# Designing an antibody Fv against a spirochaete hemerythrin

The target was a hemerythrin from Spirochaetota, possibly a single domain of the full protein.

Target sequence: MPIFEWDKDFEVTVETFNEQHRYLVSLINNLYNEMKAGKGSAYMEKLLDELVVYAASHFQNEEEMMDKHQFPELEIHRNEHENFKSRLKELCKNYYNKKSKLEIETFQFLKNWLSRHILGLDQKYSEFFRGKL

Starting Fv: VH: EVQLQESGPSLVKPSQTLSLTCSVTGDSDPDFHDSWIRKFPGNKLEYMGYIYLGDSAKYHPSLKSRISITRDTSKNQYYLQLNSVTTEDTATYYCARIPYGYWGQGTSVTVSS VL: DIVLTQSPATLSVTPGDSVSLSCRASQSLDFYLHWYQQKSHESPRLLIKYTEFRPSGIPSRFSGSGSGTDFTLSINSVETEDFGMYFCQQTGNQRFTFGGGTKLEIK

Modelled complex:
């Protein structure tokens, strides 16, 4: 199960969003490293608490920028963000209800979702902003 | 164990800038959202704002024009600056790491002539 | 901004009573509602996170419930060390807010 490997294909035209994306990737990869050290369950509470706050903040920053510049696919993007937050809520509830093997499921979900989201929908606003910032 | 401690003046004159420091000991994890919260006389709490990775901050809307939260990770410190204070800024100021439940002891600041 | 309205503002009780403190949000928080206790001359202490989950070290007489816009902190058989202020706080959006607080005092 490989870690999330950042490369230039993930970059968007808004550098502060690149910084925020790289931070989210680092949280995900830290879970992987803690799992390898046998500490994955202990790291899960920190990860989930941080994701609840930081991902929501990041998504709001993206949505505000898209709204400010009248990005036509804002609502599609917003719906994807809401789906992620709903899944994160499920992970939080499962963690506090002590569901087993949650760290593996969490790592795979976060890696796959964030990779597809950045390479897909985020690239659309990135291209849209290229001529407008 | 992670510990947070506020430091700075206890008395500030109106129209001046309030500057506070939060010192973090016991863990230098830069991934936390470092927050400032204040408690007014009358026991009302206000979440003033926080700073996160990339030195980006979010502020309470009523404070946005006069607040700044910054960080120096090499010193394990983060800072509050609140410009143009009035007597309504008299409060106990806390640094905190939410939602982890880490709070400083608080520092009482009076704004008075 | 999400407004959190706590009621009652003050609750006077005798040790041993069981009480419920209310927090109502101006829009849905889902489960992103947390409770803090602050005793005199102390920093706030996290009692309940995510509506109902009690951090390690918090006595079992504290419990949380609710969803959406209506949330409750329950204290079963109040002890003398429980008197003080209680605040709800939301992380349902990135502009975190606190409720106005409920003062729990001895009758």
């Amino acid at each position: 199960m490989p870690i999330f490997e950042w490369d230039k294909d993930f970059e968007v035209t808004v550098e502060t969003f690149n910084e925020q994306h790289r931070y989210l990737v680092s949280l995900i990869n830290n879970l992987y490293n803690e799992m390898k050290a046998g500490k994955g369950s202990a790291y899960m509470e920190k990860l989930l608490d941080e994701l609840v706050v930081y991902a929501a903040s990041h998504f709001q920053n993206e949505e505000e920028m898209m709204d400010k510049h009248q990005f036509p696919e804002l609502e599609i993007h917003r719906n994807e963000h809401e789906n992620f937050k709903s899944r994160l809520k499920e992970l939080c509830k499962n963690y506090y209800n002590k569901k087993s093997k949650l760290e593996i499921e969490t790592f795979q979900f976060l890696k796959n979702w964030l990779s597809r989201h950045i390479l897909g929908l985020d690239q659309k606003y990135s291209e849209f902003f290229r001529g407008k910032l | 164990e992670v510990q947070l401690q506020e430091s700075g003046p206890s008395l500030v004159k109106p129209s001046q800038t309030l500057s506070l420091t939060c010192s973090v000991t016991g863990d230098s994890d830069p991934d936390f959202h470092d927050s400032w919260i204040r408690k007014f006389p009358g026991n009302k709490l206000e979440y003033m704002g926080y700073i996160y990775l990339g030195d980006s901050a979010k502020y309470h809307p009523s404070l946005k024009s006069r607040i700044s939260i910054t960080r120096d990770t090499s010193k394990n410190q983060y800072y509050l600056q609140l410009n143009s204070v009035t007597t309504e800024d008299t409060a106990t100021y806390y640094c905190a790491r939410i939602p982890y439940g880490y709070w400083g002891q608080g520092t009482s600041v009076t704004v008075s002539s | 901004d999400i407004v959190l309205t706590q009621s009652p503002a003050t609750l006077s009780v005798t040790p041993g009573d069981s009480v419920s403190l209310s927090c109502r949000a101006s829009q849905s928080l889902d489960f992103y509602l947390h409770w803090y206790q602050q005793k005199s001359h102390e920093s706030p202490r996290l009692l309940i996170k995510y509506t109902e989950f009690r951090p390690s070290g918090i006595p079992s007489r504290f419990s949380g419930s609710g969803s959406g816009t209506d949330f409750t902190l329950s204290i079963n058989s109040v002890e003398t060390e429980d008197f003080g202020m209680y605040f709800c706080q939301q992380t349902g959006n990135q502009r975190f807010t606190f409720g106005g607080g409920t003062k729990l005092e001895i009758k």

The site was helical, with target V52, V53 and Y54 surrounded by charged and polar residues, including E45, D49, E64 and K89. Numbering is sequential along each chain rather than following an antibody scheme. Every structure and outcome here was computed, and none was measured. Each design was built from and compared with the incumbent, the best design up to that point.

## 1. VL K49I

VL K49I was predicted to destabilize the complex severely. This framework lysine had formed salt bridges with target E45 and D49, and had both hydrogen-bonded to and packed against target Y96. With isoleucine, no reliable binding mode emerged. A short hydrocarbon branch offers neither charge nor a hydrogen-bond donor, which probably left the two carboxylates without a partner.

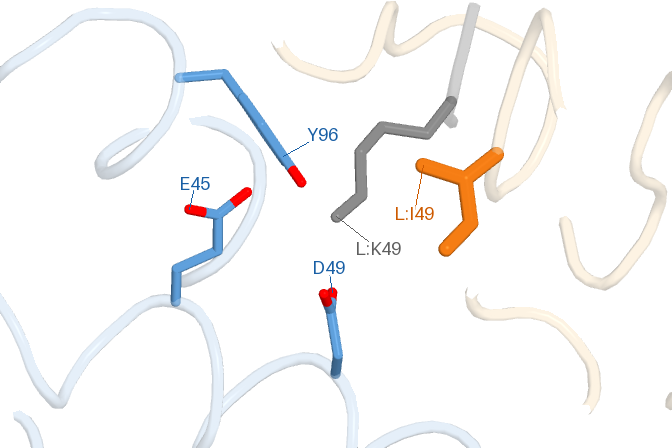
VL K49I beside target E45, D49 and Y96, with the old side chain gray, the new one orange and target residues blue. Throughout, dashed lines are the polar contacts of just the one model drawn; the description keeps to bonds found in a majority of the models.

## 2. VL F31V

VL F31V left the modelled interface about as good as before. The CDR-L1 phenylalanine had rested on target K89 and C92, whereas valine reached only K89. Elsewhere, VL Q94 gained a hydrogen bond to target E64, while VH H33 and Y52 lost their packing on target Y54. The large ring appeared dispensable, but the incumbent stayed.

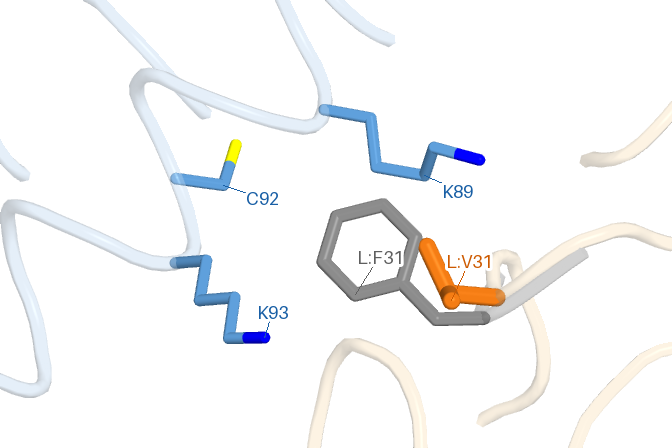
VL F31V with target K89, C92 and K93.

## 3. VL K49M

The predicted effect of VL K49M was strongly negative, and the Fv could no longer be placed with confidence. Methionine resembles lysine in length and flexibility but lacks the ammonium group that engaged target E45, D49 and Y96. Together with the isoleucine result, this suggested that the charged tip mattered more than the shape.

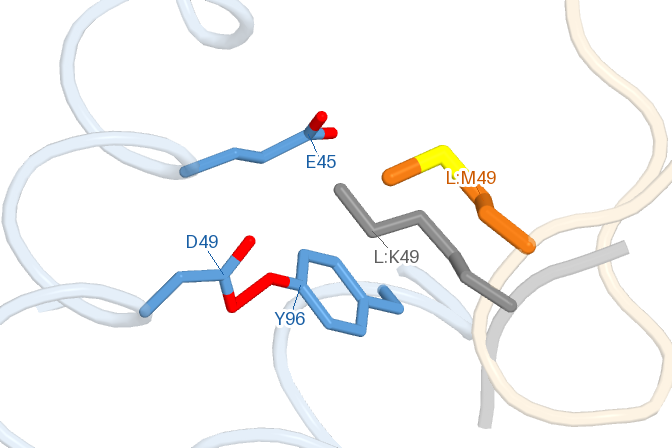
VL K49M with target E45, D49 and Y96.

## 4. VH L53F and VL Y50S/F53L/Q94R

With VH L53F and VL Y50S/F53L/Q94R, the modelled interface deteriorated greatly. In the incumbent, VH L53 lay against target Y23, and VL Y50 hydrogen-bonded to target D49 while covering V52 and Y96. VL F53 packed on target K93 and Y96, and VL Q94 contacted target S57 and Q60. No dependable pose remained for comparison. Removing both CDR-L2 rings around target Y96 may have been costly, but no single substitution could be blamed.

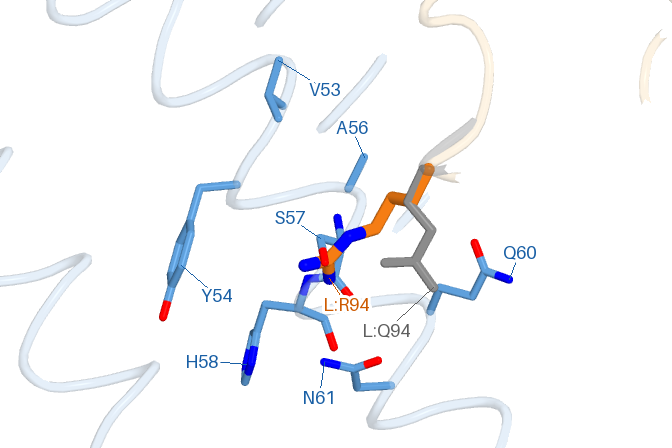
VL Q94R, with the variant laid onto the earlier design's pose, near target S57, Q60 and N61.

## 5. VL F53E

VL F53E was predicted to destabilize the complex. Glutamate kept the contact with target Y96 but lost the one with K93, forming no salt bridge despite the opposite charge. The pose shifted, costing the hydrogen bond from VH Y52 to target N61 and the packing of VL Q94 on target Q60. A flat, nonpolar ring probably suited this surface better.

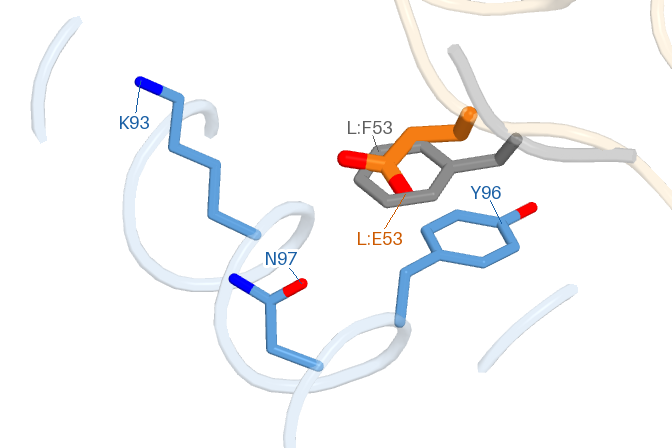
VL F53E with target K93, Y96 and N97.

## 6. VH P99S

The predicted effect of VH P99S was roughly neutral. Proline in CDR-H3 had packed against target D49 and V53, which serine only grazed. That packing evidently contributed little, and the incumbent was retained.

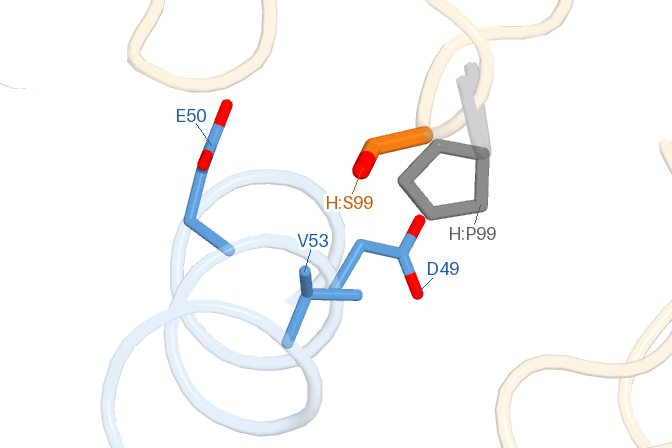
VH P99S with target D49, E50 and V53.

## 7. VL F53R

The modelled interface deteriorated with VL F53R. Arginine still lay against target K93 and Y96, and VL K49 and Y50 made additional contacts with target D49. However, the VH D29 salt bridge to target K46 disappeared, as did the VH Y52 hydrogen bond to target N61 and the VL F31 contact with target C92. Since either charge fared worse here, the position seemed to prefer an uncharged ring.

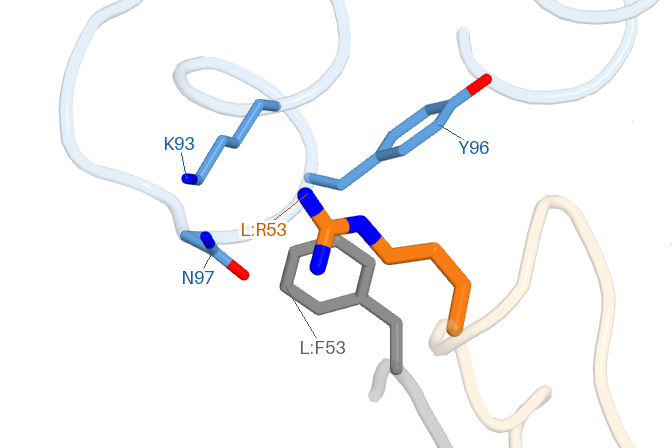
VL F53R with target K93, Y96 and N97.

## 8. VL F31L

VL F31L made no appreciable difference to predicted stability and was not kept. Like valine, leucine held on to target K89 and gave up C92, and VH H33 again lost its packing on target Y54. A modest hydrophobic group against the lysine's hydrocarbon stem appeared sufficient.

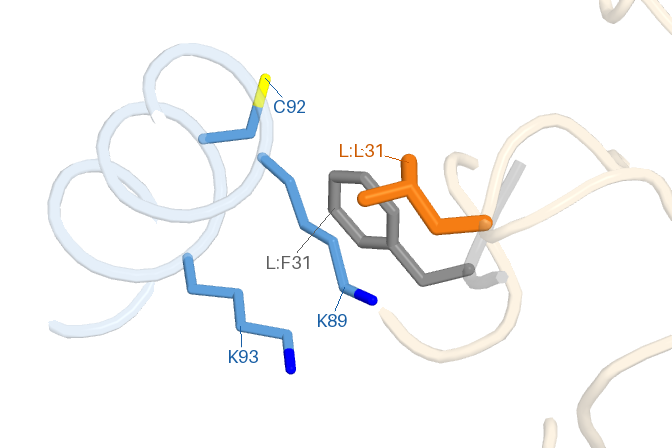
VL F31L with target K89, C92 and K93.

## 9. VL Q94R

On its own, VL Q94R was predicted to stabilize the complex. The CDR-L3 glutamine had packed on target S57 and Q60 and hydrogen-bonded to Q60. Arginine preserved that packing, formed a salt bridge with target E64 and hydrogen-bonded to N61, with further backbone-mediated bonds to A56 and Q60. VH Y52 exchanged its bond to target N61 for packing on S57, and VH H33 lost contact with target Y54.

The long, positively charged side chain probably helped by reaching the acidic edge of the site. This design became the incumbent, and it implied that the trouble in design 4 involved the accompanying substitutions.

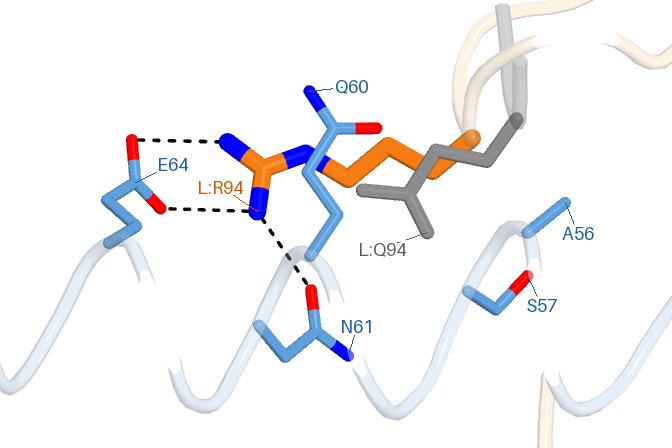
VL Q94R with target A56, S57, Q60, N61 and E64.

## 10. VH H33Y

VH H33Y had a large negative predicted effect. The CDR-H1 histidine had sat against target V53, and with tyrosine no credible pose was found. The bigger ring may have crowded the middle of the interface, although no contacts were available to confirm this.

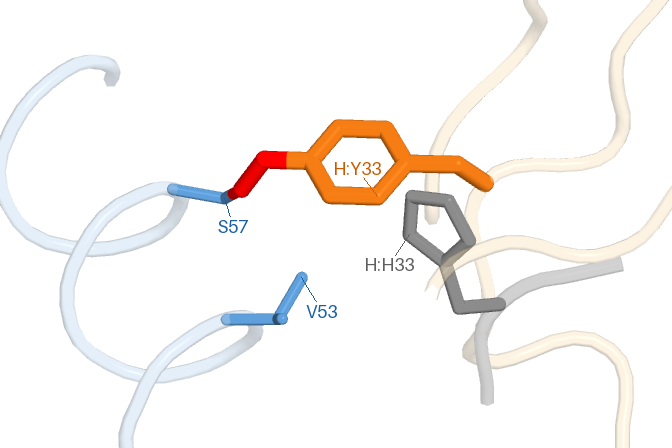
VH H33Y with target V53 and S57.

## 11. VH Y52F and VL Y32K/Y50R/R94S

Together, VH Y52F and VL Y32K/Y50R/R94S made the modelled interface deteriorate sharply. VH F52 retained the tyrosine's packing on target Q20, Y54 and S57 and added H58. VL R50 turned a hydrogen bond with target D49 into a salt bridge and also reached target C92 and Y96. VL K32 still touched target V52 but brought a positive charge close to target K85. VL S94 kept only packing on target Q60, abandoning the arginine's polar network.

Charge repulsion and the lost salt bridge to target E64 plausibly outweighed the gains, though the substitutions were not separated.

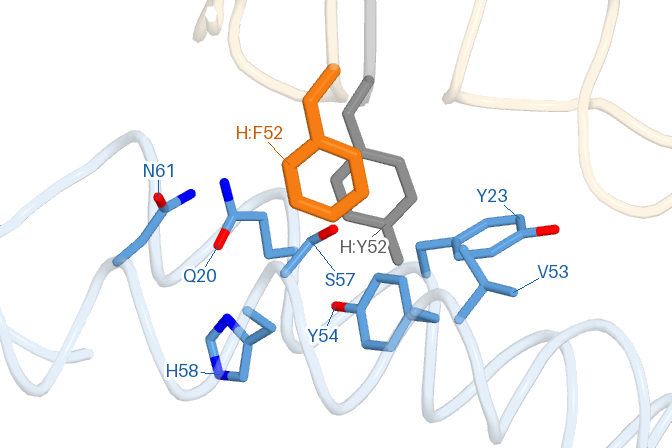
VH Y52F with target Q20, Y54, S57 and H58.

## 12. VH F32S/Y100N and VL K49Q/R94K

The combination of VH F32S/Y100N and VL K49Q/R94K was predicted to destabilize the complex greatly. VH F32 and Y100 had both packed on target E50, with Y100 also hydrogen-bonding to it and touching D49. VL K49 and R94 had supplied salt bridges to target E45, D49 and E64. The variant yielded no trustworthy pose. Neutralizing VL K49 fitted the earlier losses there, but shrinking two aromatic residues or shortening the arginine could also have contributed.

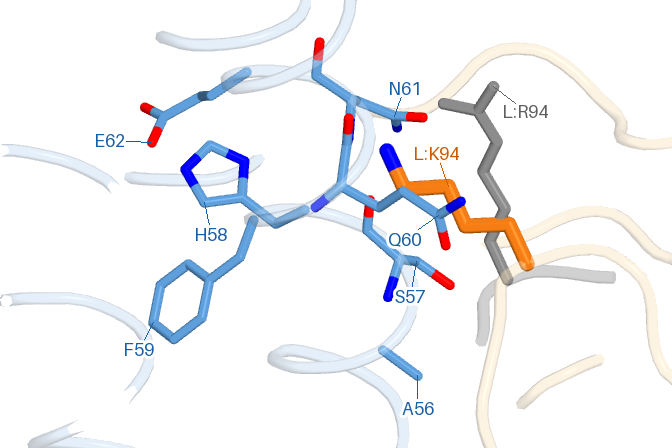
VL R94K, with the variant laid onto the earlier design's pose, near target A56, S57, Q60 and N61.

## 13. VH G54S/K58D and VL T91I/N93S

The modelled interface improved with VH G54S/K58D and VL T91I/N93S. All four original residues had made only marginal contact. In CDR-H2, VH S54 now packed against and hydrogen-bonded to target E19, while VH D58 had no persistent partner. In CDR-L3, VL I91 packed on target V52 and VL S93 hydrogen-bonded to target Q60. Among other adjustments, VH Y52 regained its bond to target N61 but left Y54, and VH Y100 reached target K46.

Small hydroxyl groups beside polar residues and a hydrocarbon beside valine were sensible matches, although none could be credited individually. All four substitutions joined VL R94 in the new incumbent.

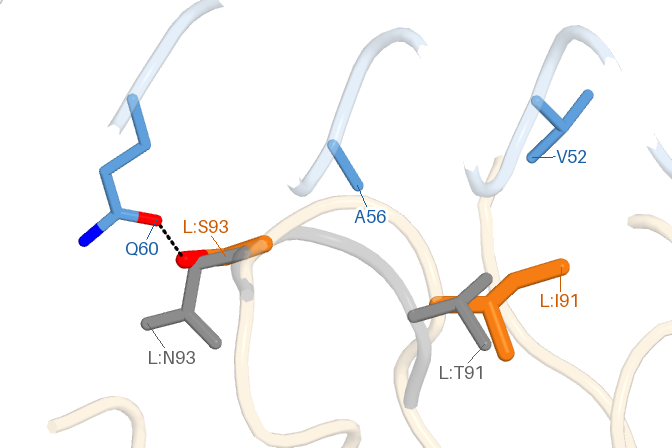
VL T91I/N93S with target V52, A56 and Q60.

## 14. VH I98A

Predicted stability was essentially unchanged by VH I98A. Neither isoleucine nor alanine touched the target consistently from this CDR-H3 position. The VH Y52 bond to target N61 and the VH Y100 contact with target K46 were lost without evident cost, and the incumbent stood.

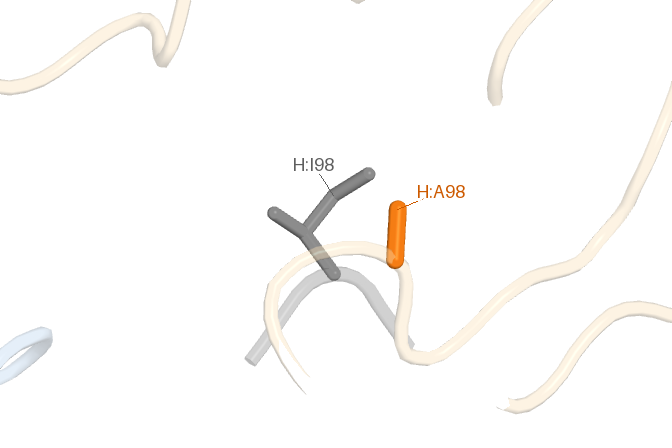
VH I98A, with no target residue near enough to be drawn.

## What the target wants from a binder

Design 13 was the best overall, carrying VH G54S/K58D and VL T91I/N93S/Q94R. Its interface was confidently modelled and predicted to be far better than the starting one.

Final Fv: VH: EVQLQESGPSLVKPSQTLSLTCSVTGDSDPDFHDSWIRKFPGNKLEYMGYIYLSDSADYHPSLKSRISITRDTSKNQYYLQLNSVTTEDTATYYCARIPYGYWGQGTSVTVSS VL: DIVLTQSPATLSVTPGDSVSLSCRASQSLDFYLHWYQQKSHESPRLLIKYTEFRPSGIPSRFSGSGSGTDFTLSINSVETEDFGMYFCQQIGSRRFTFGGGTKLEIK

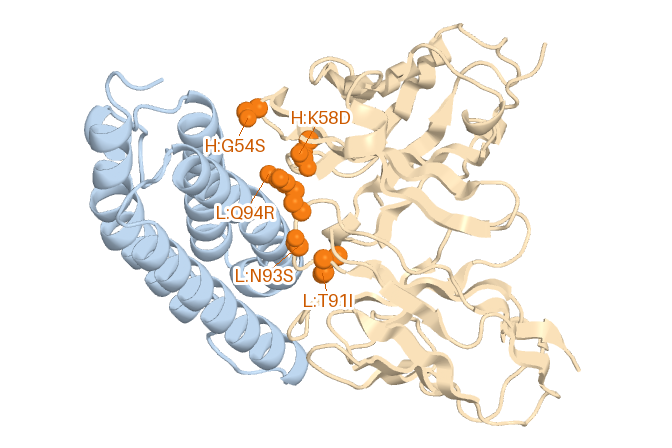
The final complex, with the target pale blue, the binder pale orange and side chains that differ from the start as orange spheres.

The predictions favored positive charge at two acidic patches: lysine at VL 49 facing target E45 and D49, and arginine at VL 94 reaching target E64. They also favored phenylalanine at VL 53 against target K93 and Y96, and histidine at VH 33 against target V53. Tyrosines at VL 32, VL 50 and VH 100 combined packing with hydrogen bonds, although they were replaced only in groups. Likewise, isoleucine at VL 91 and serines at VH 54 and VL 93 were favored only as part of a set.

VL 31 accepted smaller hydrophobic residues, and VH 98 and 99 tolerated alanine and serine, respectively. The predictions argued against an uncharged residue at VL 49, either charge at VL 53, tyrosine at VH 33 and, more tentatively, a positive charge next to target K85.